Engineer: What surface of the target does the binder cover? The target is the stage 0 sporulation protein A homolog from Desulfotruncus arcticus DSM 17038, and the binder is a nanobody.

Target sequence: MKVYLLEAEGETLDKMLLWLSENALVKVVAVFAKPDDLLKRIARENPDLVFIRLGNDEIPGLKTGGIVMALDQNIRVVFVSDERDYALNAYEIGAYGYLLCPVTKDKFDKLVRHK

Starting nanobody: QVQLVETGGGLVQAGGSLRLSCAASGRTISGLYVAWFRQAPGTEREFVALIFRSGITNYADSVKGRFVISRDNDKNMAYLQMNSLKSEDTAIYYCGARRLGEGFNLNDPGTYHYWGQGTQVTVSS

This is the structural model for those sequences.
């Protein structure tokens, strides 16, 4: 399984990286600070799963997620946010999931599992 | 570039304690992940402990509960407190550091960019 993360440095990213390192099915993890770098990597190598952090302005992250899903509908996109209010917008664009901070291992692992 | 130097190794009796230090120079470690690895003769370098930039830690099962990794970003230092030492802890201990990047596996020494020269820890029975 290949997992890409568009996420800011901090505790949330570190927790997700730790939990990914504990999952034997995860073989490739890549972290991106900028949407353009994520999209360039997807263009040459598709992931199975993408986590996108929503900031104070959710529009750039939601737009990036929409572009990822338009590039390949089989890519699962999960948004990560401090705000629950963006979950409806995430569902409207076809997101696979939405993680409200503080993220928990159980919720994270459920989204990483296939099936 | 960052340069890493390990100190604090030595000979200690089983059940004893040592504290290893990893001094960084050239650039700050505040933006890096820092880990300790060890290598006994005839073996591959194995993961011991990792400290994230946020302060979250991870340990190999063999050292969990006995070893404590820490960092002091202001002093540009990382530390490994080793307690309840066993003869199987005898090895050269290496401090490694890395940036975020592709092909990520935090426990794989092959993914680390910067290494110290190592410090010997010998645990006598």
């Amino acid at each position: 399984m290949k997992v890409y993360l568009l996420e800011a440095e901090g505790e949330t990213l570190d927790k997700m990286l730790l939990w990914l390192s504990e999952n034997a099915l995860v073989k490739v993890v890549a972290v991106f600070a900028k949407p353009d770098d994520l999209l360039k990597r997807i263009a040459r190598e598709n992931p199975d799963l993408v986590f996108i952090r929503l900031g104070n302005d959710e529009i750039p992250g939601l737009k990036t997620g929409g572009i990822v899903m338009a590039l390949d509908q089989n890519i699962r996109v999960v948004f990560v946010s401090d705000e629950r209010d963006y979950a409806l917008n995430a569902y409207e664009i076809g997101a696979y999931g939405y993680l409200l901070c503080p993220v928990t291992k159980d919720k994270f692992d459920k989204l990483v599992r296939h099936k | 570039q960052v340069q890493l130097v390990e100190t604090g190794g030595g000979l200690v009796q089983a059940g004893g304690s040592l504290r290893l230090s990893c001094a960084a120079s050239g650039r700050t470690i505040s933006g890096l992940y820092v880990a300790w690895f060890r290598q006994a003769p005839g073996t591959e370098r194995e993961f011991v402990a990792l400290i994230f930039r946020s302060g979250i830690t991870n340990y190999a099962d063999s050292v969990k509960g006995r070893f404590v990794i820490s960092r002091d970003n202001d002093k540009n230092m990382a530390y490994l407190q080793m307690n309840s030492l066993k003869s199987e802890d005898t090895a050269i201990y290496y401090c490694g550091a890395r940036r975020l990047g592709e092909g990520f596996n935090l426990n794989d020494p092959g993914t680390y960019h910067y290494w110290g020269q190592g410090t010997q820890v010998t645990v006598s029975s």

Analyst: It covers a helix bearing the target's Glu11, Asp14, Lys15, Leu17 and Leu18, a strand around Val29, and nearby Arg41 and Arg44. The nanobody's CDR1 and CDR2 loops meet the helix, while CDR3 also reaches the strand and the arginines. Numbering is sequential along each chain and follows no antibody scheme. All structures and binding outcomes here are computer predictions, not measurements.

Engineer: How does a candidate with threonine in place of Ser54 and isoleucine in place of Leu106 rank against the starting nanobody?

Analyst: Level with it in predicted binding, so the start remains the running best. In CDR2, threonine keeps serine's hydrogen bonds to target Asp14 and adds contact with target Gly10. In CDR3, isoleucine rests against target Ser21, which leucine only grazes. However, binder Phe104 loses its backbone hydrogen bond to target Val29, so gains and losses may cancel.

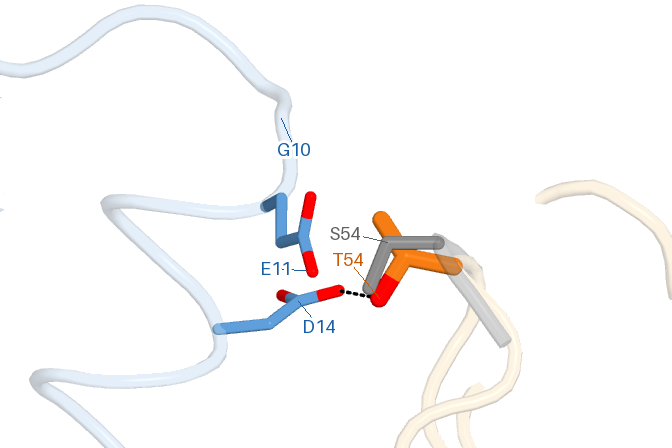
Threonine in place of Ser54 near target Gly10, Glu11 and Asp14, with the old side chain gray, the new one orange and target residues blue. These views use one predicted model apiece and draw its polar contacts as dashes; the text counts only contacts that most of the models share.

Engineer: Would you keep or drop asparagine in place of Gly103 with phenylalanine in place of Asn107?

Analyst: Keep the pair; predicted binding improves, making this the running best. Asn103 forms a backbone hydrogen bond with target Val29, which glycine hardly reaches. Phe107 lies against the target's Leu18, Ser21 and Glu22, where asparagine has no lasting contact. Elsewhere in CDR3, Leu100 meets target Leu13, and the backbones of Gly101 and Leu106 bond to target Val31 and Ser21 respectively. The whole loop seems better seated, though neither swap can take the credit alone.

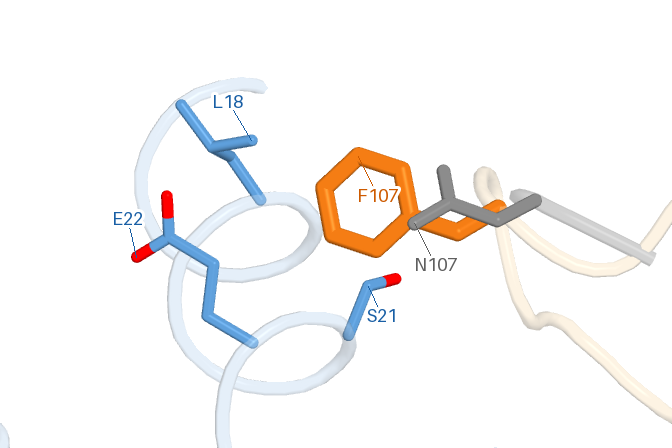
Phenylalanine in place of Asn107, with target Leu18, Ser21 and Glu22.

Engineer: What does valine in place of Phe104 mean for binding?

Analyst: Enhanced binding is predicted, and this becomes the running best. Valine keeps phenylalanine's contacts with the target's Leu17 and Val29, including the backbone bond to the latter, while binder Ser54 loses its backbone bond to target Asp14. The contacts don't explain the gain. Perhaps a compact, branched side chain fits more easily between helix and strand.

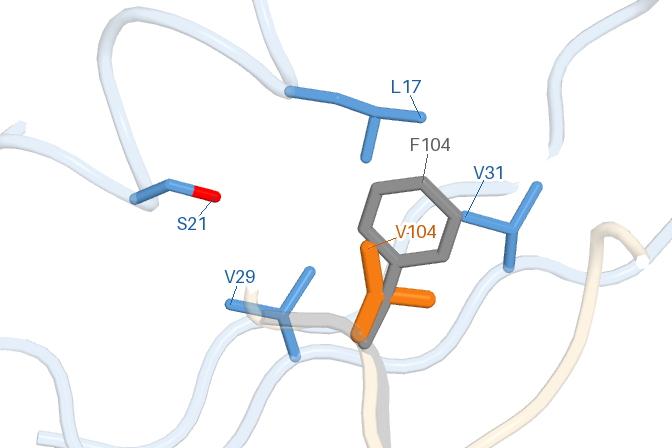
Valine in place of Phe104, with target Leu17, Ser21, Val29 and Val31.

Engineer: Where does tyrosine in place of Phe52, with glycine in place of Asn105, rank?

Analyst: Far below the running best in predicted binding. Either ring at CDR2 position 52 meets the target's Asp14 and Leu18, and glycine gives up only a faint touch on target Ser21. But binder Gly101 loses its backbone bond to target Val31, and binder Glu102 leaves target Ala30. The added hydroxyl or a more flexible CDR3 could be disturbing the fit.

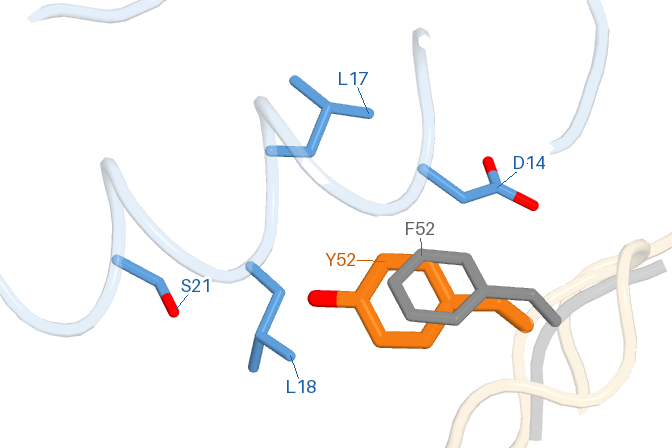
Tyrosine in place of Phe52, with target Asp14, Leu17, Leu18 and Ser21.

Engineer: Is serine in place of Thr28 one to keep?

Analyst: Either way; predicted binding doesn't shift, and the running best keeps threonine. Neither residue at this CDR1 position has a lasting contact with the target, which probably explains why losing a methyl group matters so little.

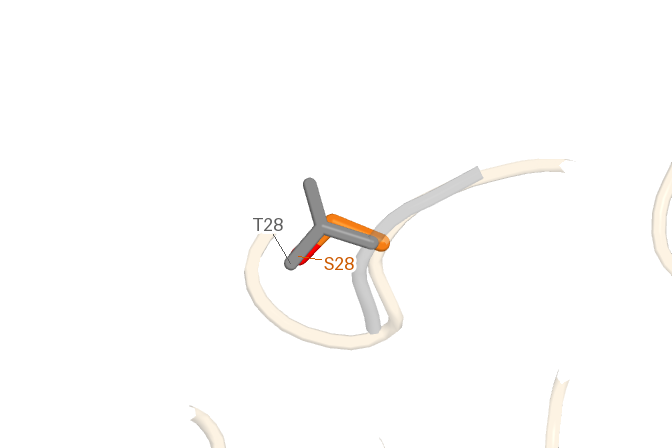
Serine in place of Thr28, with no target residue near enough to show.

Engineer: Sum up the effect of glutamate in place of Gly101 and serine in place of Leu106.

Analyst: Greatly reduced binding, by prediction. Glu101 only brushes target Val31, losing glycine's backbone bond. Small, polar Ser106 gives up leucine's hold on the target's Leu17 and Ser21. Between them, binder Val104 loses its backbone bond to target Val29. CDR3 appears to loosen from both helix and strand, and either swap could be responsible.

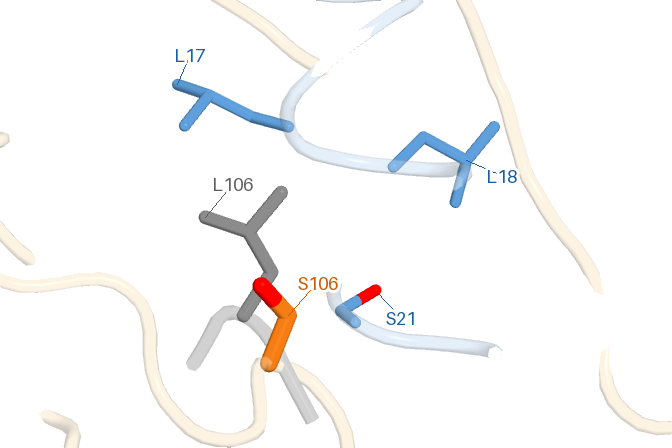
Serine in place of Leu106, with target Leu17, Leu18 and Ser21.

Engineer: How does asparagine in place of Tyr33, plus valine in place of Glu102, compare with the running best?

Analyst: It is predicted to rank below it. In CDR1, the shorter asparagine loses tyrosine's hydrogen bond to target Asp14 and its contact with target Leu17. Val102 still touches target Ala30, but without a charge it cannot replace glutamate's salt bridges to the target's Arg41 and Arg44. Both losses are plausible costs.

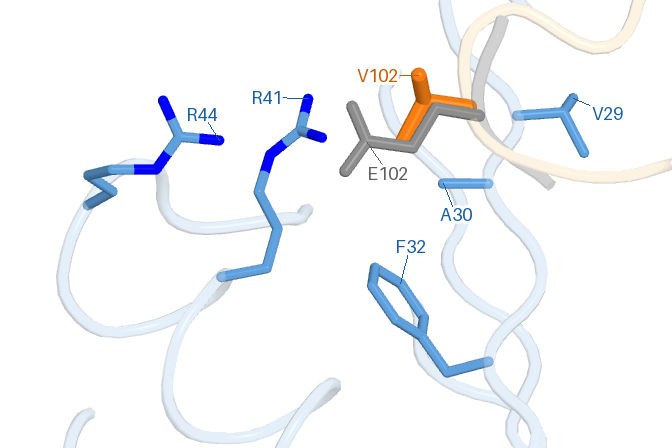
Valine in place of Glu102, with target Ala30, Arg41, Arg44 and their neighbours.

Engineer: Would you keep isoleucine in place of Val104?

Analyst: Either would do; computed binding is about the same, so valine stays. Isoleucine preserves the contacts with the target's Leu17 and Val29, backbone bond included, and also reaches target Val31. The site seems to have room for an extra carbon without rewarding it.

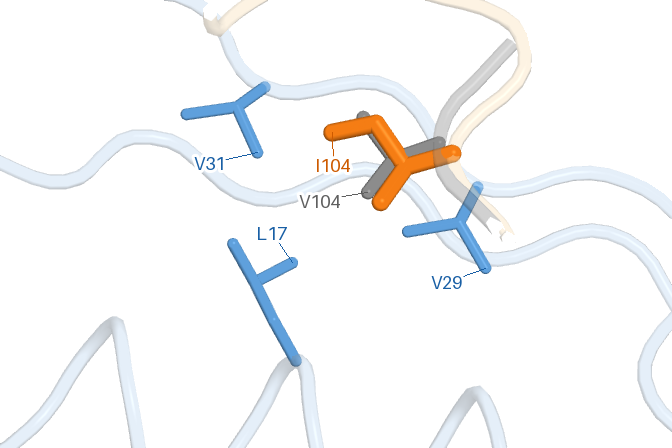
Isoleucine in place of Val104, with target Leu17, Val29 and Val31.

Engineer: What follows from glutamine in place of Asn103?

Analyst: Reduced binding is expected. Both amides allow the backbone bond to target Val29, but binder Leu106 loses its packing against target Ser21. The longer side chain may shift the loop, though its own contacts show no cause.

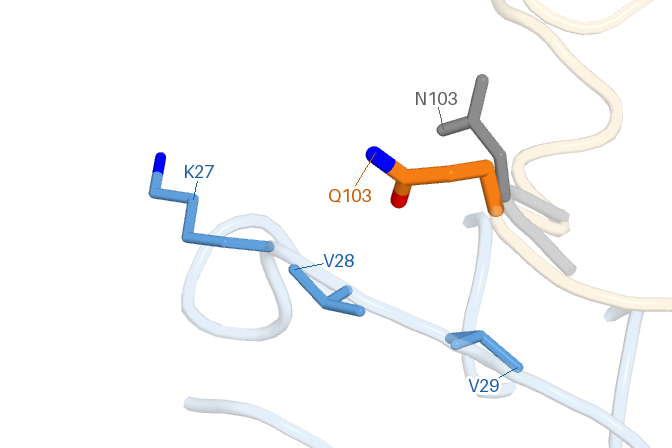
Glutamine in place of Asn103, with target Lys27, Val28 and Val29.

Engineer: How should asparagine in place of Phe52 be ranked?

Analyst: Far below the running best, according to the prediction. Phenylalanine lies against the target's Asp14 and Leu18, whereas with asparagine the nanobody cannot be placed reliably at all. As this is a lone swap, it suggests that the broad, nonpolar ring anchors the binder on the helix in a way a small amide cannot.

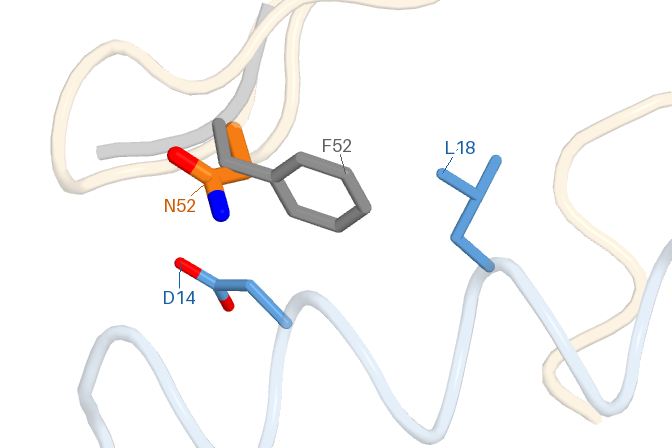
Asparagine in place of Phe52, overlaid on the earlier design's pose, with target Asp14 and Leu18.

Engineer: Keep or drop lysine in place of Ile56 with tyrosine in place of Val104?

Analyst: Drop them; predicted binding suffers badly. In the running best, Ile56 in CDR2 touches the target's Glu11 and Lys15, and Val104 touches its Leu17 and Val29. The candidate has no dependable docked arrangement, so its contacts are unknown. Lysine might repel target Lys15, or tyrosine might crowd a site that suits valine.

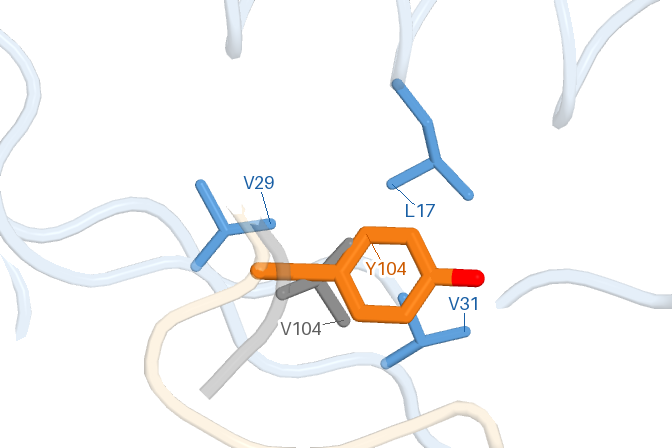
Tyrosine in place of Val104, with target Leu17, Val29 and Val31.

Engineer: What is the consequence of isoleucine in place of Asn58?

Analyst: Sharply reduced binding in the model. Both residues contact target Leu18 from CDR2, so matching that leucine with a hydrophobic partner is not enough. Some contacts appear elsewhere, but binder Asn103 loses its backbone bond to target Val29, and the binder's Ile56 and Leu106 leave target Glu11 and Leu17 respectively. The branched side chain may alter how the nanobody sits.

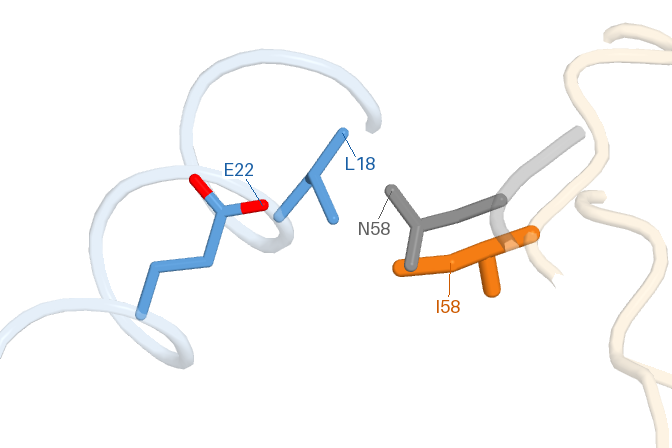
Isoleucine in place of Asn58, with target Leu18 and Glu22.

Engineer: Where would you rank tyrosine in place of Phe52 with aspartate in place of Gly101?

Analyst: Far below the running best in computed binding. Tyrosine retains the contacts with the target's Asp14 and Leu18, but Asp101 loses the backbone bond to target Val31, and binder Asn103 loses its bond to target Val29. A side chain at 101 may obstruct the close approach that glycine allows, although neither swap is seen alone.

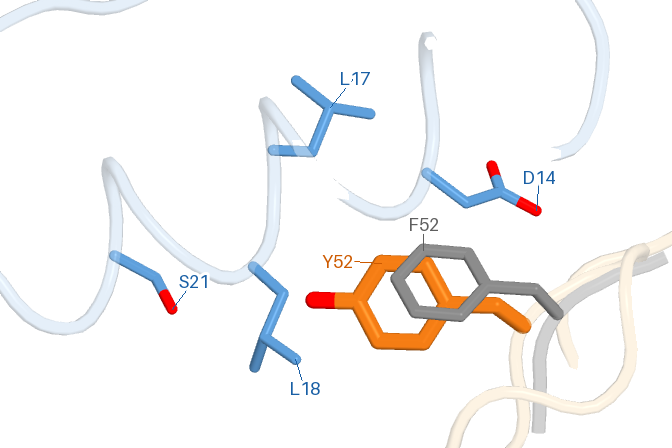
Tyrosine in place of Phe52, beside target Asp14, Leu17, Leu18 and Ser21.

Engineer: Would you keep phenylalanine in place of both Tyr33 and Leu106?

Analyst: Keep them; modelled binding improves, and this is now the running best. Lacking the hydroxyl, Phe33 loses the hydrogen bond to target Asp14 and only skims the helix. Phe106 covers the target's Leu17 and Ser21 without leucine's backbone bond. The binder's Gly101 and Asn103 also lose their bonds to the strand. In return, CDR2 gains contacts: Arg53 leans on target Glu9, while Ser54 meets target Gly10 and regains its backbone bond to target Asp14. A better seat for CDR2 may outweigh the losses, but the contacts don't settle why, or which swap helps.

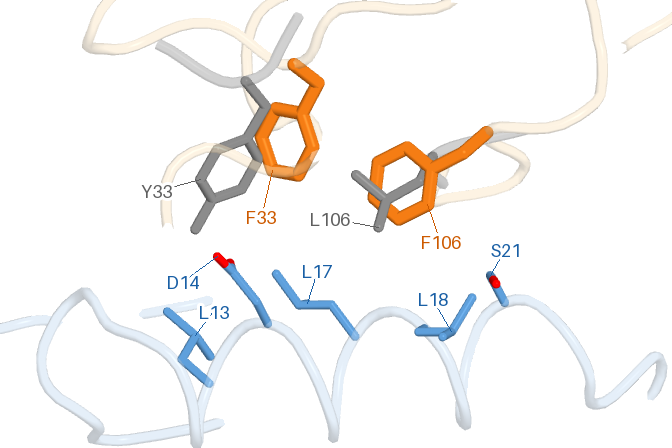
Phenylalanine in place of Leu106 and Tyr33, with target Leu13, Asp14, Leu17, Leu18 and Ser21.

Engineer: Summarise what leucine in place of Ile56 does.

Analyst: Predicted binding is essentially unaltered, so isoleucine stays. Leucine keeps contact with the target's Asp14 and Lys15, though both it and binder Ser54 lose touch with target Glu11. A nonpolar side chain of this size seems adequate in either shape.

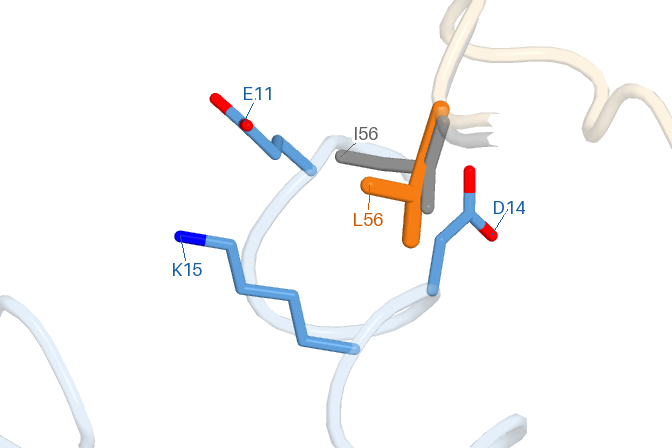
Leucine in place of Ile56, with target Glu11, Asp14 and Lys15.

Engineer: How does tyrosine in place of Asn58, with leucine in place of Phe106, rank?

Analyst: Below the running best in predicted binding. Tyr58 keeps contact with target Leu18 and adds a hydrogen bond to target Glu22. Leu106 recovers its backbone bond to target Ser21, and the strand bonds of binder Gly101 and Asn103 return. Yet the binder's Arg53 and Ser54 lose packing against the target's Glu9, Gly10 and Glu11. That loss may matter more than the added hydrogen bonds, and it cannot be assigned to one swap.

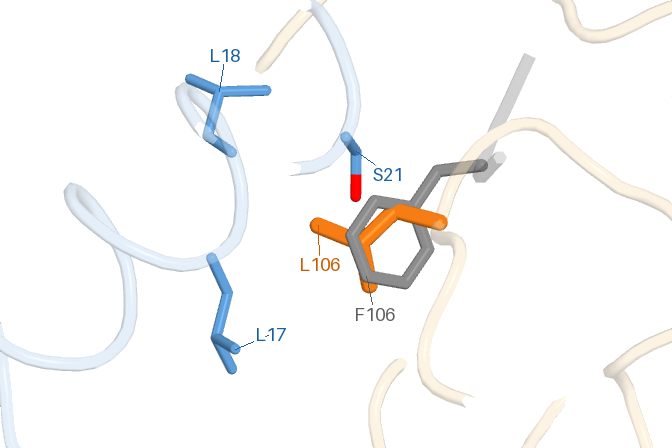
Leucine in place of Phe106, with target Leu17, Leu18 and Ser21.

Engineer: Which design is best overall?

Analyst: The one with phenylalanine in place of Tyr33, Leu106 and Asn107, asparagine in place of Gly103, and valine in place of Phe104. Its predicted binding is far better than the start's, and its interface is modelled with confidence.

Final sequence: QVQLVETGGGLVQAGGSLRLSCAASGRTISGLFVAWFRQAPGTEREFVALIFRSGITNYADSVKGRFVISRDNDKNMAYLQMNSLKSEDTAIYYCGARRLGENVNFFDPGTYHYWGQGTQVTVSS

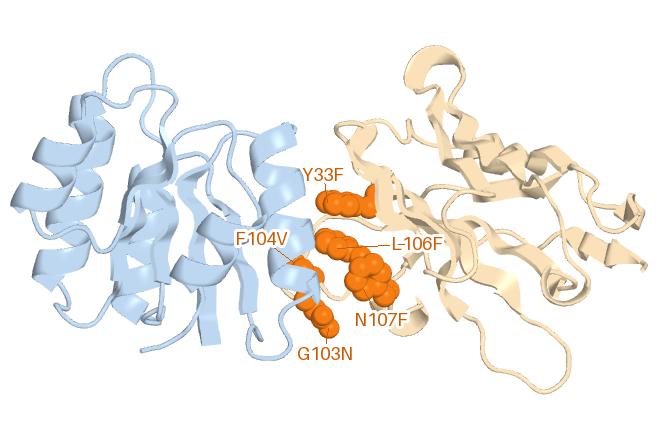
The final complex, with the target pale blue, the binder pale orange and side chains that differ from the start as orange spheres.

Engineer: What does this target want from a binder?

Analyst: The predictions favor nonpolar cover along the helix: binder Phe52 against target Asp14 and Leu18, Phe106 against target Leu17 and Ser21, Phe107 by target Glu22, and isoleucine or leucine at 56. Support for the phenylalanines at 33, 106 and 107 comes only from paired swaps. At binder position 104, beside target Val29, they prefer valine or isoleucine to a ring, and at 103 asparagine to glutamine.

The favored design also retains polar partners around that patch: binder Arg53 pairs with target Glu9 and Asp14, and the small hydroxyl residue at 54 bonds to target Asp14. Binder Glu102 pairs with target Arg41 while its backbone bonds to target Val29, and binder Leu100 spans target Leu17 and Val31.

The predictions disfavor asparagine at binder position 52 and isoleucine at 58. With less certainty, since the swaps come in pairs, they also argue against tyrosine at 52 or 104, an acidic residue in place of Gly101, serine at 106, and removing the charge at 102.